# Recognition of a thioesterase domain by a minibinder

The target was a thioesterase domain-containing protein from Alphaproteobacteria. Its binding site comprised a β-strand with backbone groups available for pairing, together with neighbouring helices and loops.

Target sequence: MTVHTLPARVYWEDTDASGLVYHASYIRFMERGRTELLRSLGIEQSQLLDRALGIPIYFVVRAMQLDFRKPAALDDMLSVETRPMELGGASLTLDQRVLRGDETLVTAIVKVVCVEAGRARRLPHDVREKFERLVAGDIDR

Starting minibinder, 65 residues: MLSEKEKAKLEAFKKGAPKGIINVDGIEMTFEKDGKSNKVTIKMDNFYAKKVYLHILDIIEYVFR

Here is the predicted structure of the unmutated complex.
Amino acid sequence: MTVHTLPARVYWEDTDASGLVYHASYIRFMERGRTELLRSLGIEQSQLLDRALGIPIYFVVRAMQLDFRKPAALDDMLSVETRPMELGGASLTLDQRVLRGDETLVTAIVKVVCVEAGRARRLPHDVREKFERLVAGDIDR
Amino acid sequence: MLSEKEKAKLEAFKKGAPKGIINVDGIEMTFEKDGKSNKVTIKMDNFYAKKVYLHILDIIEYVFR
């Protein structure tokens, strides 16, 4: 199974006064991880929003299940892993993890939904094909 | 903004209740602890303003700090 990995250095802005990472910062790191997974598949969210001939399409988080196990600290080098778990008609469920080396600090199950005009809609065909290959483990980049 | 009832649920959870369930602006949040980890489950009914999202993050930080 192919996993997308995004490096993230912990900066002061990510931490409280003691140098420990805010819980919210992990959520922001994982959002960036999802964005970069999409980019690696050739899916640029700005292009979906800027559709000259159609109504904008975008992804929203519908549900998130987070498990905070161990803290990260200032200057840590983290890795954000993103794996597909399940593909629906309008949705994609992702397994995300934040690691420090081999140590898993946070895990998340994230369901995102494709939206157009305020409503869930089916994934565009080319987007769906890319996710189907990703779920099957066939995509290298 | 949290109602007094929702605030009380969060305080009970911080004091040791096994599960805390609150609703914030149509978003359901469930907090759990099992001695090894702190867990939150979020279900969102609507596609929302950045301010609501930031409020959710503040709640998570308050609960698990």
């Amino acid at each position: 199974m192919t996993v997308h990995t995004l490096p993230a250095r912990v900066y002061w802005e990510d931490t409280d006064a003691s140098g420990l990472v805010y819980h919210a910062s992990y959520i922001r790191f994982m959002e960036r991880g999802r964005t970069e997974l999409l980019r690696s598949l050739g899916i640029e969210q700005s292009q979906l929003l800027d559709r000259a001939l159609g109504i904008p399409i975008y992804f929203v988080v519908r549900a998130m299940q987070l498990d905070f196990r161990k803290p990260a600290a200032l200057d840590d080098m983290l890795s954000v892993e993103t794996r597909p778990m399940e593909l629906g008609g309008a949705s994609l469920t992702l397994d995300q993890r934040v690691l420090r080396g081999d140590e898993t600090l946070v895990t998340a199950i994230v369901k995102v939904v494709c939206v157009e005009a305020g409503r869930a809609r089916r994934l565009p065909h080319d987007v769906r094909e890319k996710f189907e290959r990703l779920v099957a483990g066939d995509i290298d980049r | 903004m949290l109602s007094e009832k929702e605030k009380a649920k969060l305080e009970a959870f911080k004091k040791g209740a096994p599960k805390g369930i609150i609703n914030v602006d149509g978003i359901e949040m469930t907090f759990e602890k099992d001695g090894k980890s702190n867990k939150v489950t979020i279900k969102m009914d609507n596609f929302y303003a950045k301010k609501v999202y930031l409020h959710i993050l503040d709640i998570i930080e308050y609960v698990f700090r």

All structures and effects on binding described here came from computation, not from experiment.

In the starting model, the binder's third strand paired with the target strand from Arg62 to Phe68. The loop that followed rested near target Val60, and the binder's second helix lay against target Tyr22, His23, Ala24, Ile27 and Phe68. Each mutant was made from the best design so far and compared with it, and all mutations were in the binder.

## The paired strand and its flanks

Consider Val40Phe, which was predicted to worsen binding. Like valine, phenylalanine at this third-strand position lay against target Leu66 and hydrogen-bonded to it through the backbone, while binder Ile42 gained contact with target Met64. These contacts did not explain the loss, although the ring may have been too bulky for a site that suited a compact, β-branched residue. The starting design was kept.

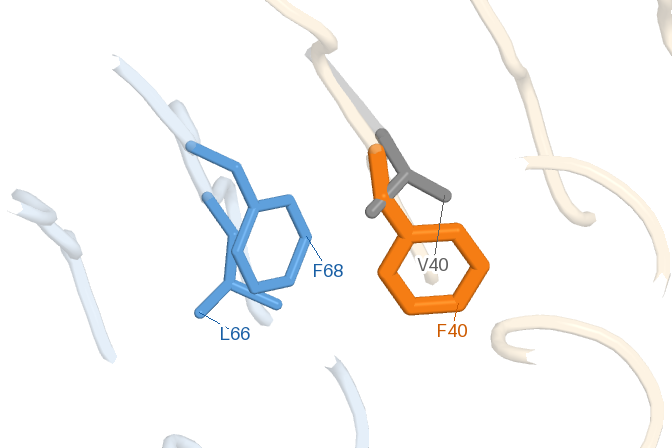
Val40Phe beside target Leu66 and Phe68, with the old side chain in gray, the new one in orange and target residues in blue. The close-ups each come from a single predicted structure, whose polar contacts are dashed; the text counts only contacts that most of the models share.

With Ser37Asp + Asn38Tyr, the binder was expected to bind about as tightly as before. Aspartate replaced the serine's hydrogen bond to target Asp67 with an encounter between like charges, while tyrosine preserved the backbone pairing with target Phe68. The binder's helix lost contact with Phe68, but new packing by binder Val40, Ile42 and Leu57 may have compensated. Neither mutation was retained.

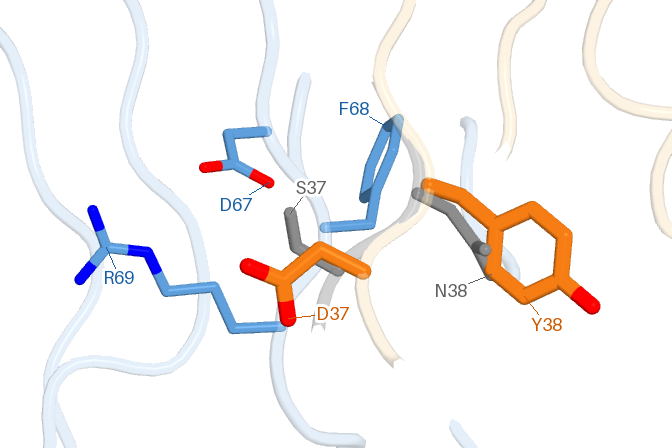
Ser37Asp + Asn38Tyr with target Asp67, Phe68 and Arg69.

Met44Gln + Arg65His, compared with the best design so far, was predicted to preserve affinity. Methionine had rested against target Val61; glutamine instead hydrogen-bonded to that residue's backbone and remained paired with target Arg62. At the binder's C-terminus, histidine gave up a salt bridge to target Asp16. New hydrogen bonds, including one from binder Asn38 to target His23, perhaps balanced the loss. The pair was set aside.

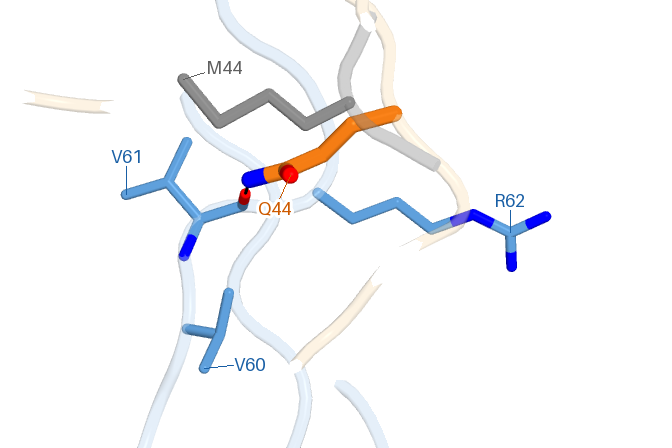
Met44Gln with target Val60, Val61 and Arg62.

## The helix and the strand alongside it

With Lys39Leu + Glu61Trp in place, predicted affinity decreased. Leucine still touched target Asp67, but without a complementary charge. In the second helix, tryptophan kept contact with target Tyr22 but lost the glutamate's packing and hydrogen bonds with target His23. Either change could have been responsible, and both were dropped.

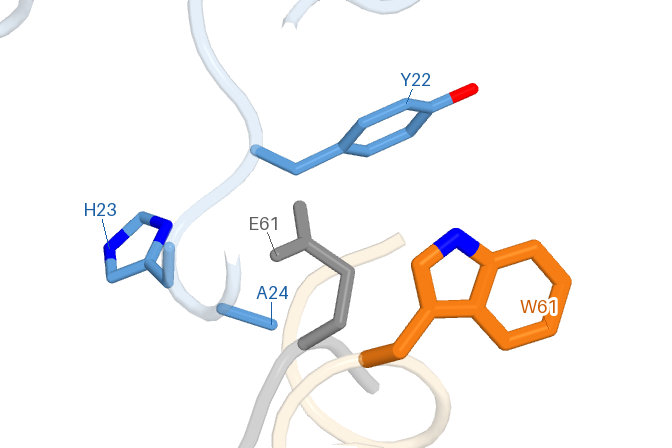
Glu61Trp with target Tyr22, His23 and Ala24.

Consider Leu57Asn + Glu61Lys, which worsened modelled binding. Leucine had covered target Ala24 and Ile27, whereas the polar asparagine reached only Ala24. Lysine merely grazed target Tyr22 and made no hydrogen bond to target His23. Unlike a carboxylate, its charged amine cannot accept a hydrogen bond from a backbone NH, which may have contributed. The pair was discarded.

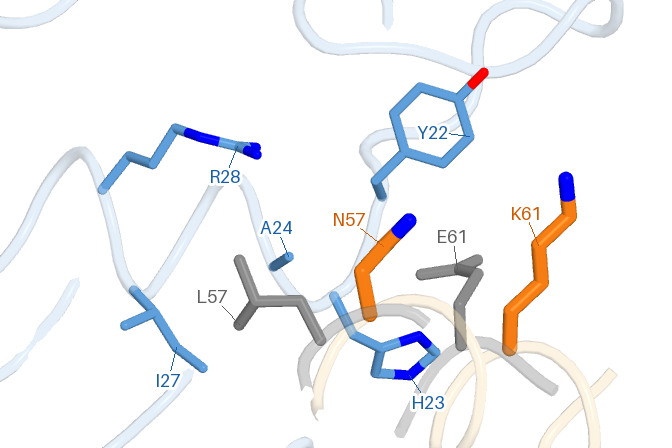
Leu57Asn + Glu61Lys with target Tyr22, His23, Ala24, Ile27 and Arg28.

With Ile42Met, the binder was expected to hold the target about as tightly. Backbone pairing with target Met64 persisted, and the longer side chain added contact with the same residue. That extra packing apparently offered little, and isoleucine stayed.

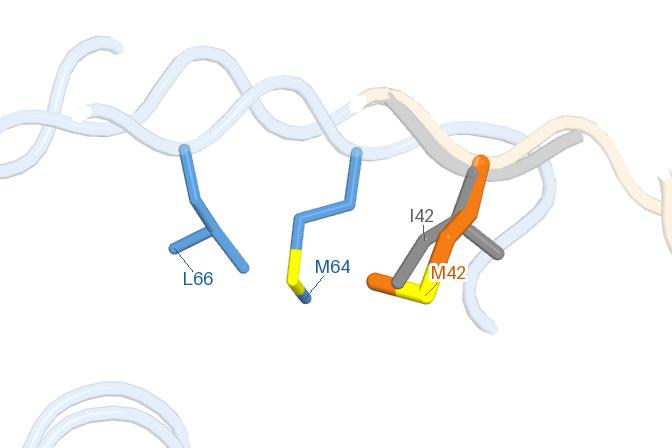
Ile42Met with target Met64 and Leu66.

Val40Lys, set against the best design so far, was predicted to reduce affinity greatly. Valine had nestled against target Leu66, but the mutant could not be placed reliably on the target, so its contacts were unknown. A plausible cause was the cost of burying a charge among nonpolar side chains. The mutation was rejected.

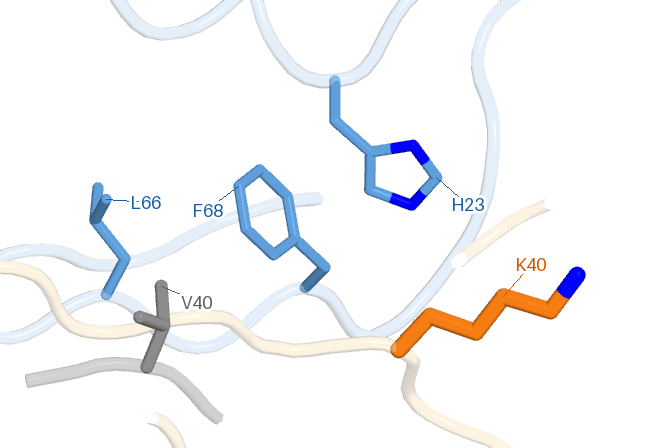
Val40Lys, superimposed on the earlier design's pose, with target His23, Leu66 and Phe68.

## The loop and the helix face

When Phe47Ala + Phe64Arg was introduced, computed affinity fell. In the loop, alanine lost the ring's contacts with target Val60, Arg62 and Val115. In the helix, arginine stayed against target His23 and formed a salt bridge to target Asp16, but no longer met target Phe68. The new ion pair seemingly could not replace the aromatic packing lost at one or both sites, and both phenylalanines were kept.

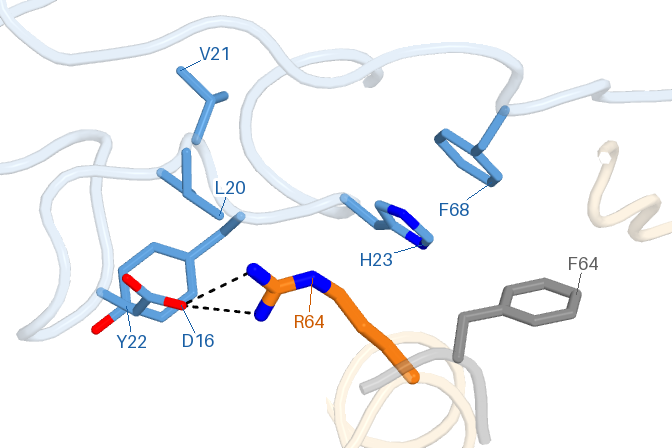
Phe64Arg with target residues including Asp16, His23 and Phe68.

Consider Ile42Val + Leu57Tyr, which left predicted binding about the same. Valine maintained strand pairing and touched target Met64. Tyrosine covered target Ala24 and Ile27 and extended to Arg28, but binder Ile60 and Phe64 lost contact with target Phe68. Gains and losses along the helix may have cancelled, and the pair was not adopted.

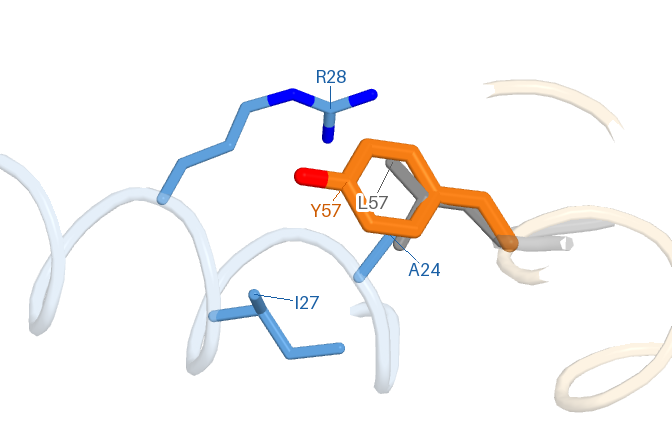
Leu57Tyr with target Ala24, Ile27 and Arg28.

With Phe47Pro + Tyr53Ser, binding was expected to be about as tight. Of the loop phenylalanine's partners, proline kept only target Val60, while serine removed the helix tyrosine's marginal contact with target Ile27. Binder Tyr48 came against target Gly118, possibly in compensation. A ring of aromatic character at position 47 thus appeared dispensable here, although the mutant was not carried forward.

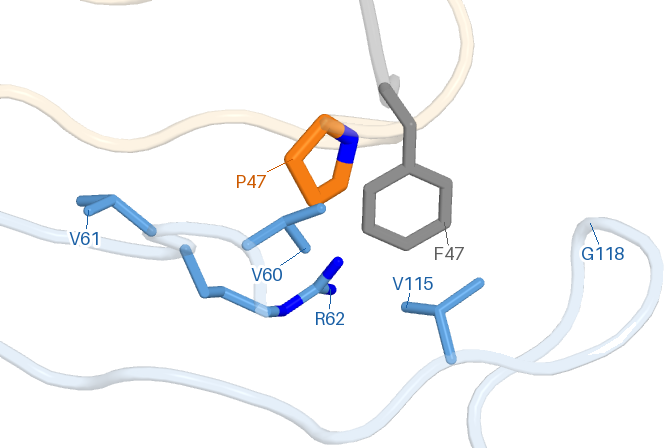
Phe47Pro with target Val60, Val61, Arg62, Val115 and Gly118.

Asn38Lys + Glu61Gln, relative to the best design so far, was predicted to maintain affinity. Lysine kept the backbone pairing with target Phe68 and laid its side chain against that residue and target His23. Glutamine held on to the backbone of His23, though it lost the hydrogen bond to the side chain. Its amide can still accept a hydrogen bond, which may explain why this pair fared better than those with tryptophan or lysine at position 61. The starting design remained the best so far.

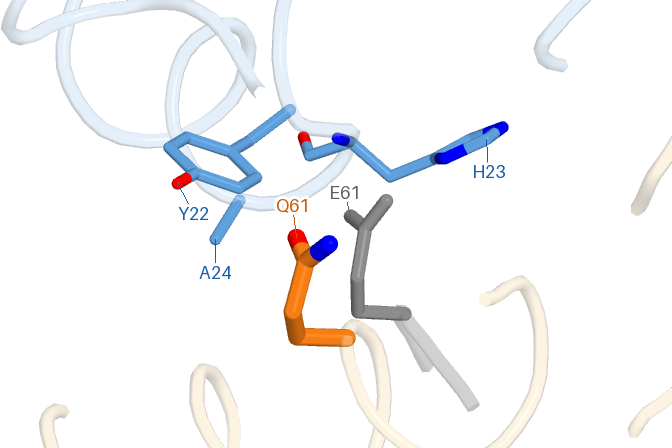
Glu61Gln with target Tyr22, His23 and Ala24.

## Around target Asp67 and Phe68

On introduction of Lys39Arg + Leu57Ala, predicted affinity stayed roughly level. Arginine conserved both the positive charge and the contact with target Asp67. In the helix, alanine touched target Ala24 but fell short of Ile27, suggesting that a large side chain at position 57 was not essential in this combination. Neither mutation was kept.

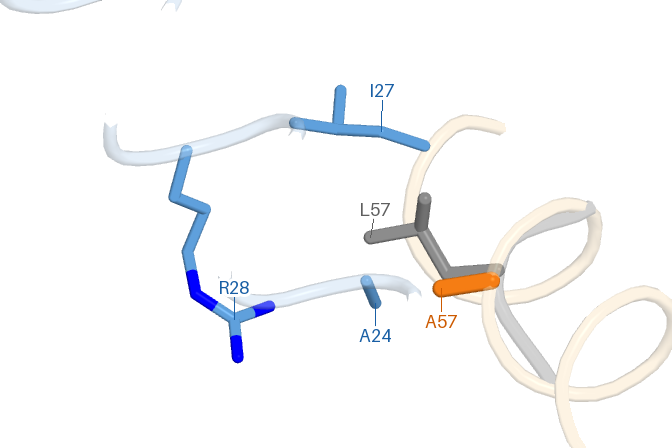
Leu57Ala with target Ala24, Ile27 and Arg28.

Consider Lys39Tyr, which was computed to weaken binding. Tyrosine still lay against target Asp67, but offered no opposite charge. Binder Ser37 lost contact with target Arg69, yet that had also happened in tolerated mutants. Loss of charge was the likelier cause, consistent with the leucine and arginine mutants at position 39, and lysine stayed.

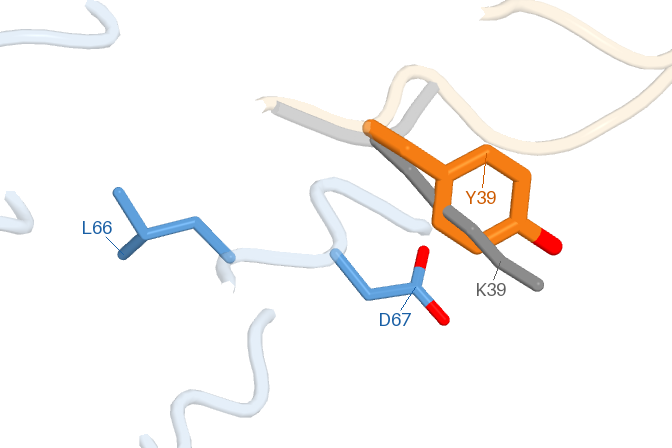
Lys39Tyr with target Leu66 and Asp67.

With Ser37Leu, the binder was expected to bind less tightly. Leucine kept contact with target Arg69 but could not hydrogen-bond to target Asp67, and farther along the strand binder Met44 lost a hydrogen bond to target Arg62. Since aspartate had been tolerated in a double mutant, position 37 may have favored a small polar residue more than any particular bond. Serine was retained.

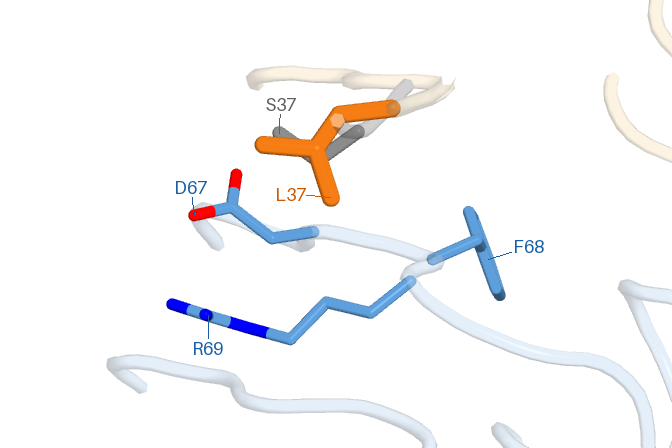
Ser37Leu with target Asp67, Phe68 and Arg69.

Asn38Lys + Thr41Ser, compared with the best design so far, was predicted to enhance affinity. Lysine added side-chain contact to the backbone pairing with target Phe68, plausibly because its methylene chain suited the aromatic ring. Serine, like threonine before it, only brushed target Met64 and Gln65. Neither mutation was tested alone, so the credit belonged to the pair, and this mutant became the best design so far.

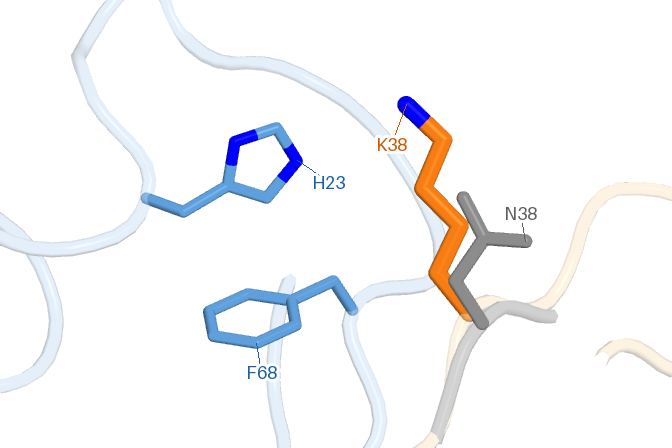
Asn38Lys with target His23 and Phe68.

## The surface from target Val60 to Gln65

With Ile56Met added to that design, predicted affinity increased. Isoleucine in the second helix had made no persistent contact with the target, whereas the longer, flexible methionine reached target Met64, a good nonpolar match. Binder Tyr48 also gained packing and a hydrogen bond to the backbone of target Val61, while binder Tyr53 left target Ile27. The benefit may therefore have been partly indirect. This mutant became the best design so far.

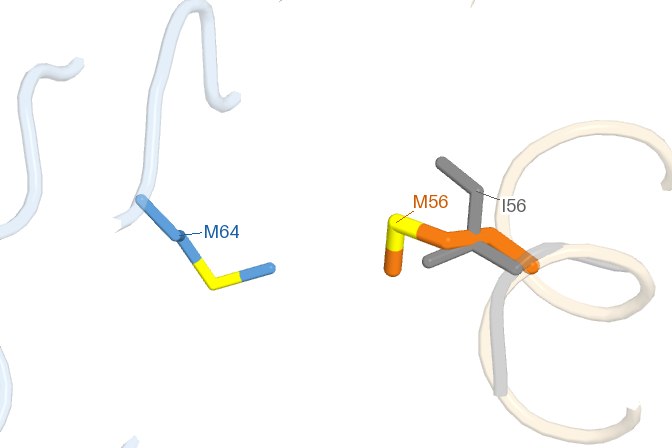
Ile56Met with target Met64.

Consider Ser41Val + Phe47Tyr, which was predicted to impair binding. Valine gained contact with target Gln65. In the loop, however, phenylalanine had lain against target Val60, Val115 and Gly118, whereas tyrosine scarcely reached Val60, and binder Tyr48 lost its hold on target Val61. The added hydroxyl may have suited this nonpolar patch poorly, though an effect of the valine could not be excluded. The pair was not kept.

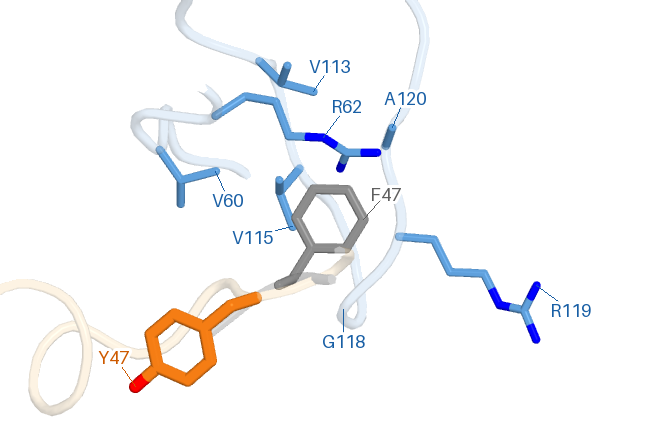
Phe47Tyr with target residues including Val60, Arg62, Val115 and Gly118.

## The interface as a whole

The best design overall carried Asn38Lys + Thr41Ser + Ile56Met. It was predicted to bind far better than the starting design, and its interface was modelled with confidence.

Final sequence: MLSEKEKAKLEAFKKGAPKGIINVDGIEMTFEKDGKSKKVSIKMDNFYAKKVYLHMLDIIEYVFR

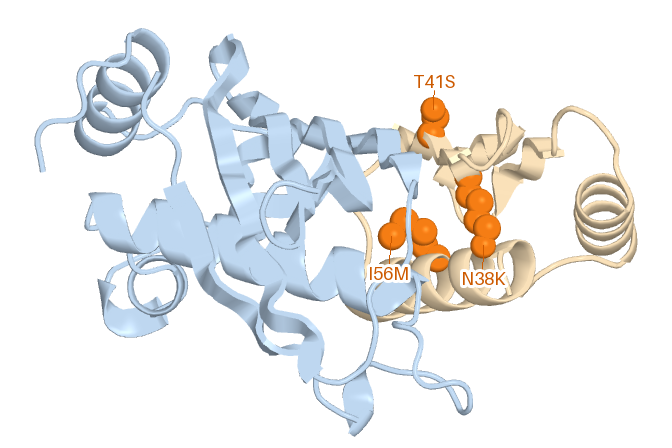
The final complex, with the target in pale blue, the binder in pale orange and side chains that differ from the start as orange spheres.

The predictions favored a binder whose residues 38, 40, 42 and 44 paired through the backbone with target Phe68, Leu66, Met64 and Arg62. Along that strand, they favored a small polar residue at 37 and a positive charge at 39, both beside target Asp67, a compact nonpolar residue at 40, and lysine at 38 together with serine at 41. On the binder's helix, they favored methionine at 56 against target Met64 and, less certainly, a hydrogen-bond acceptor at 61 facing the backbone of target His23. Nonpolar packing from binder positions 47 and 64 also seemed useful, though the evidence came only from double mutants, while positions 42, 44 and 57 accepted some variation.

The change most clearly disfavored was lysine at binder position 40, followed by phenylalanine there, leucine at 37 and loss of the positive charge at 39. Combinations that broke the backbone hydrogen bond from position 61, or drew position 47 away from target Val60, were also predicted to weaken binding.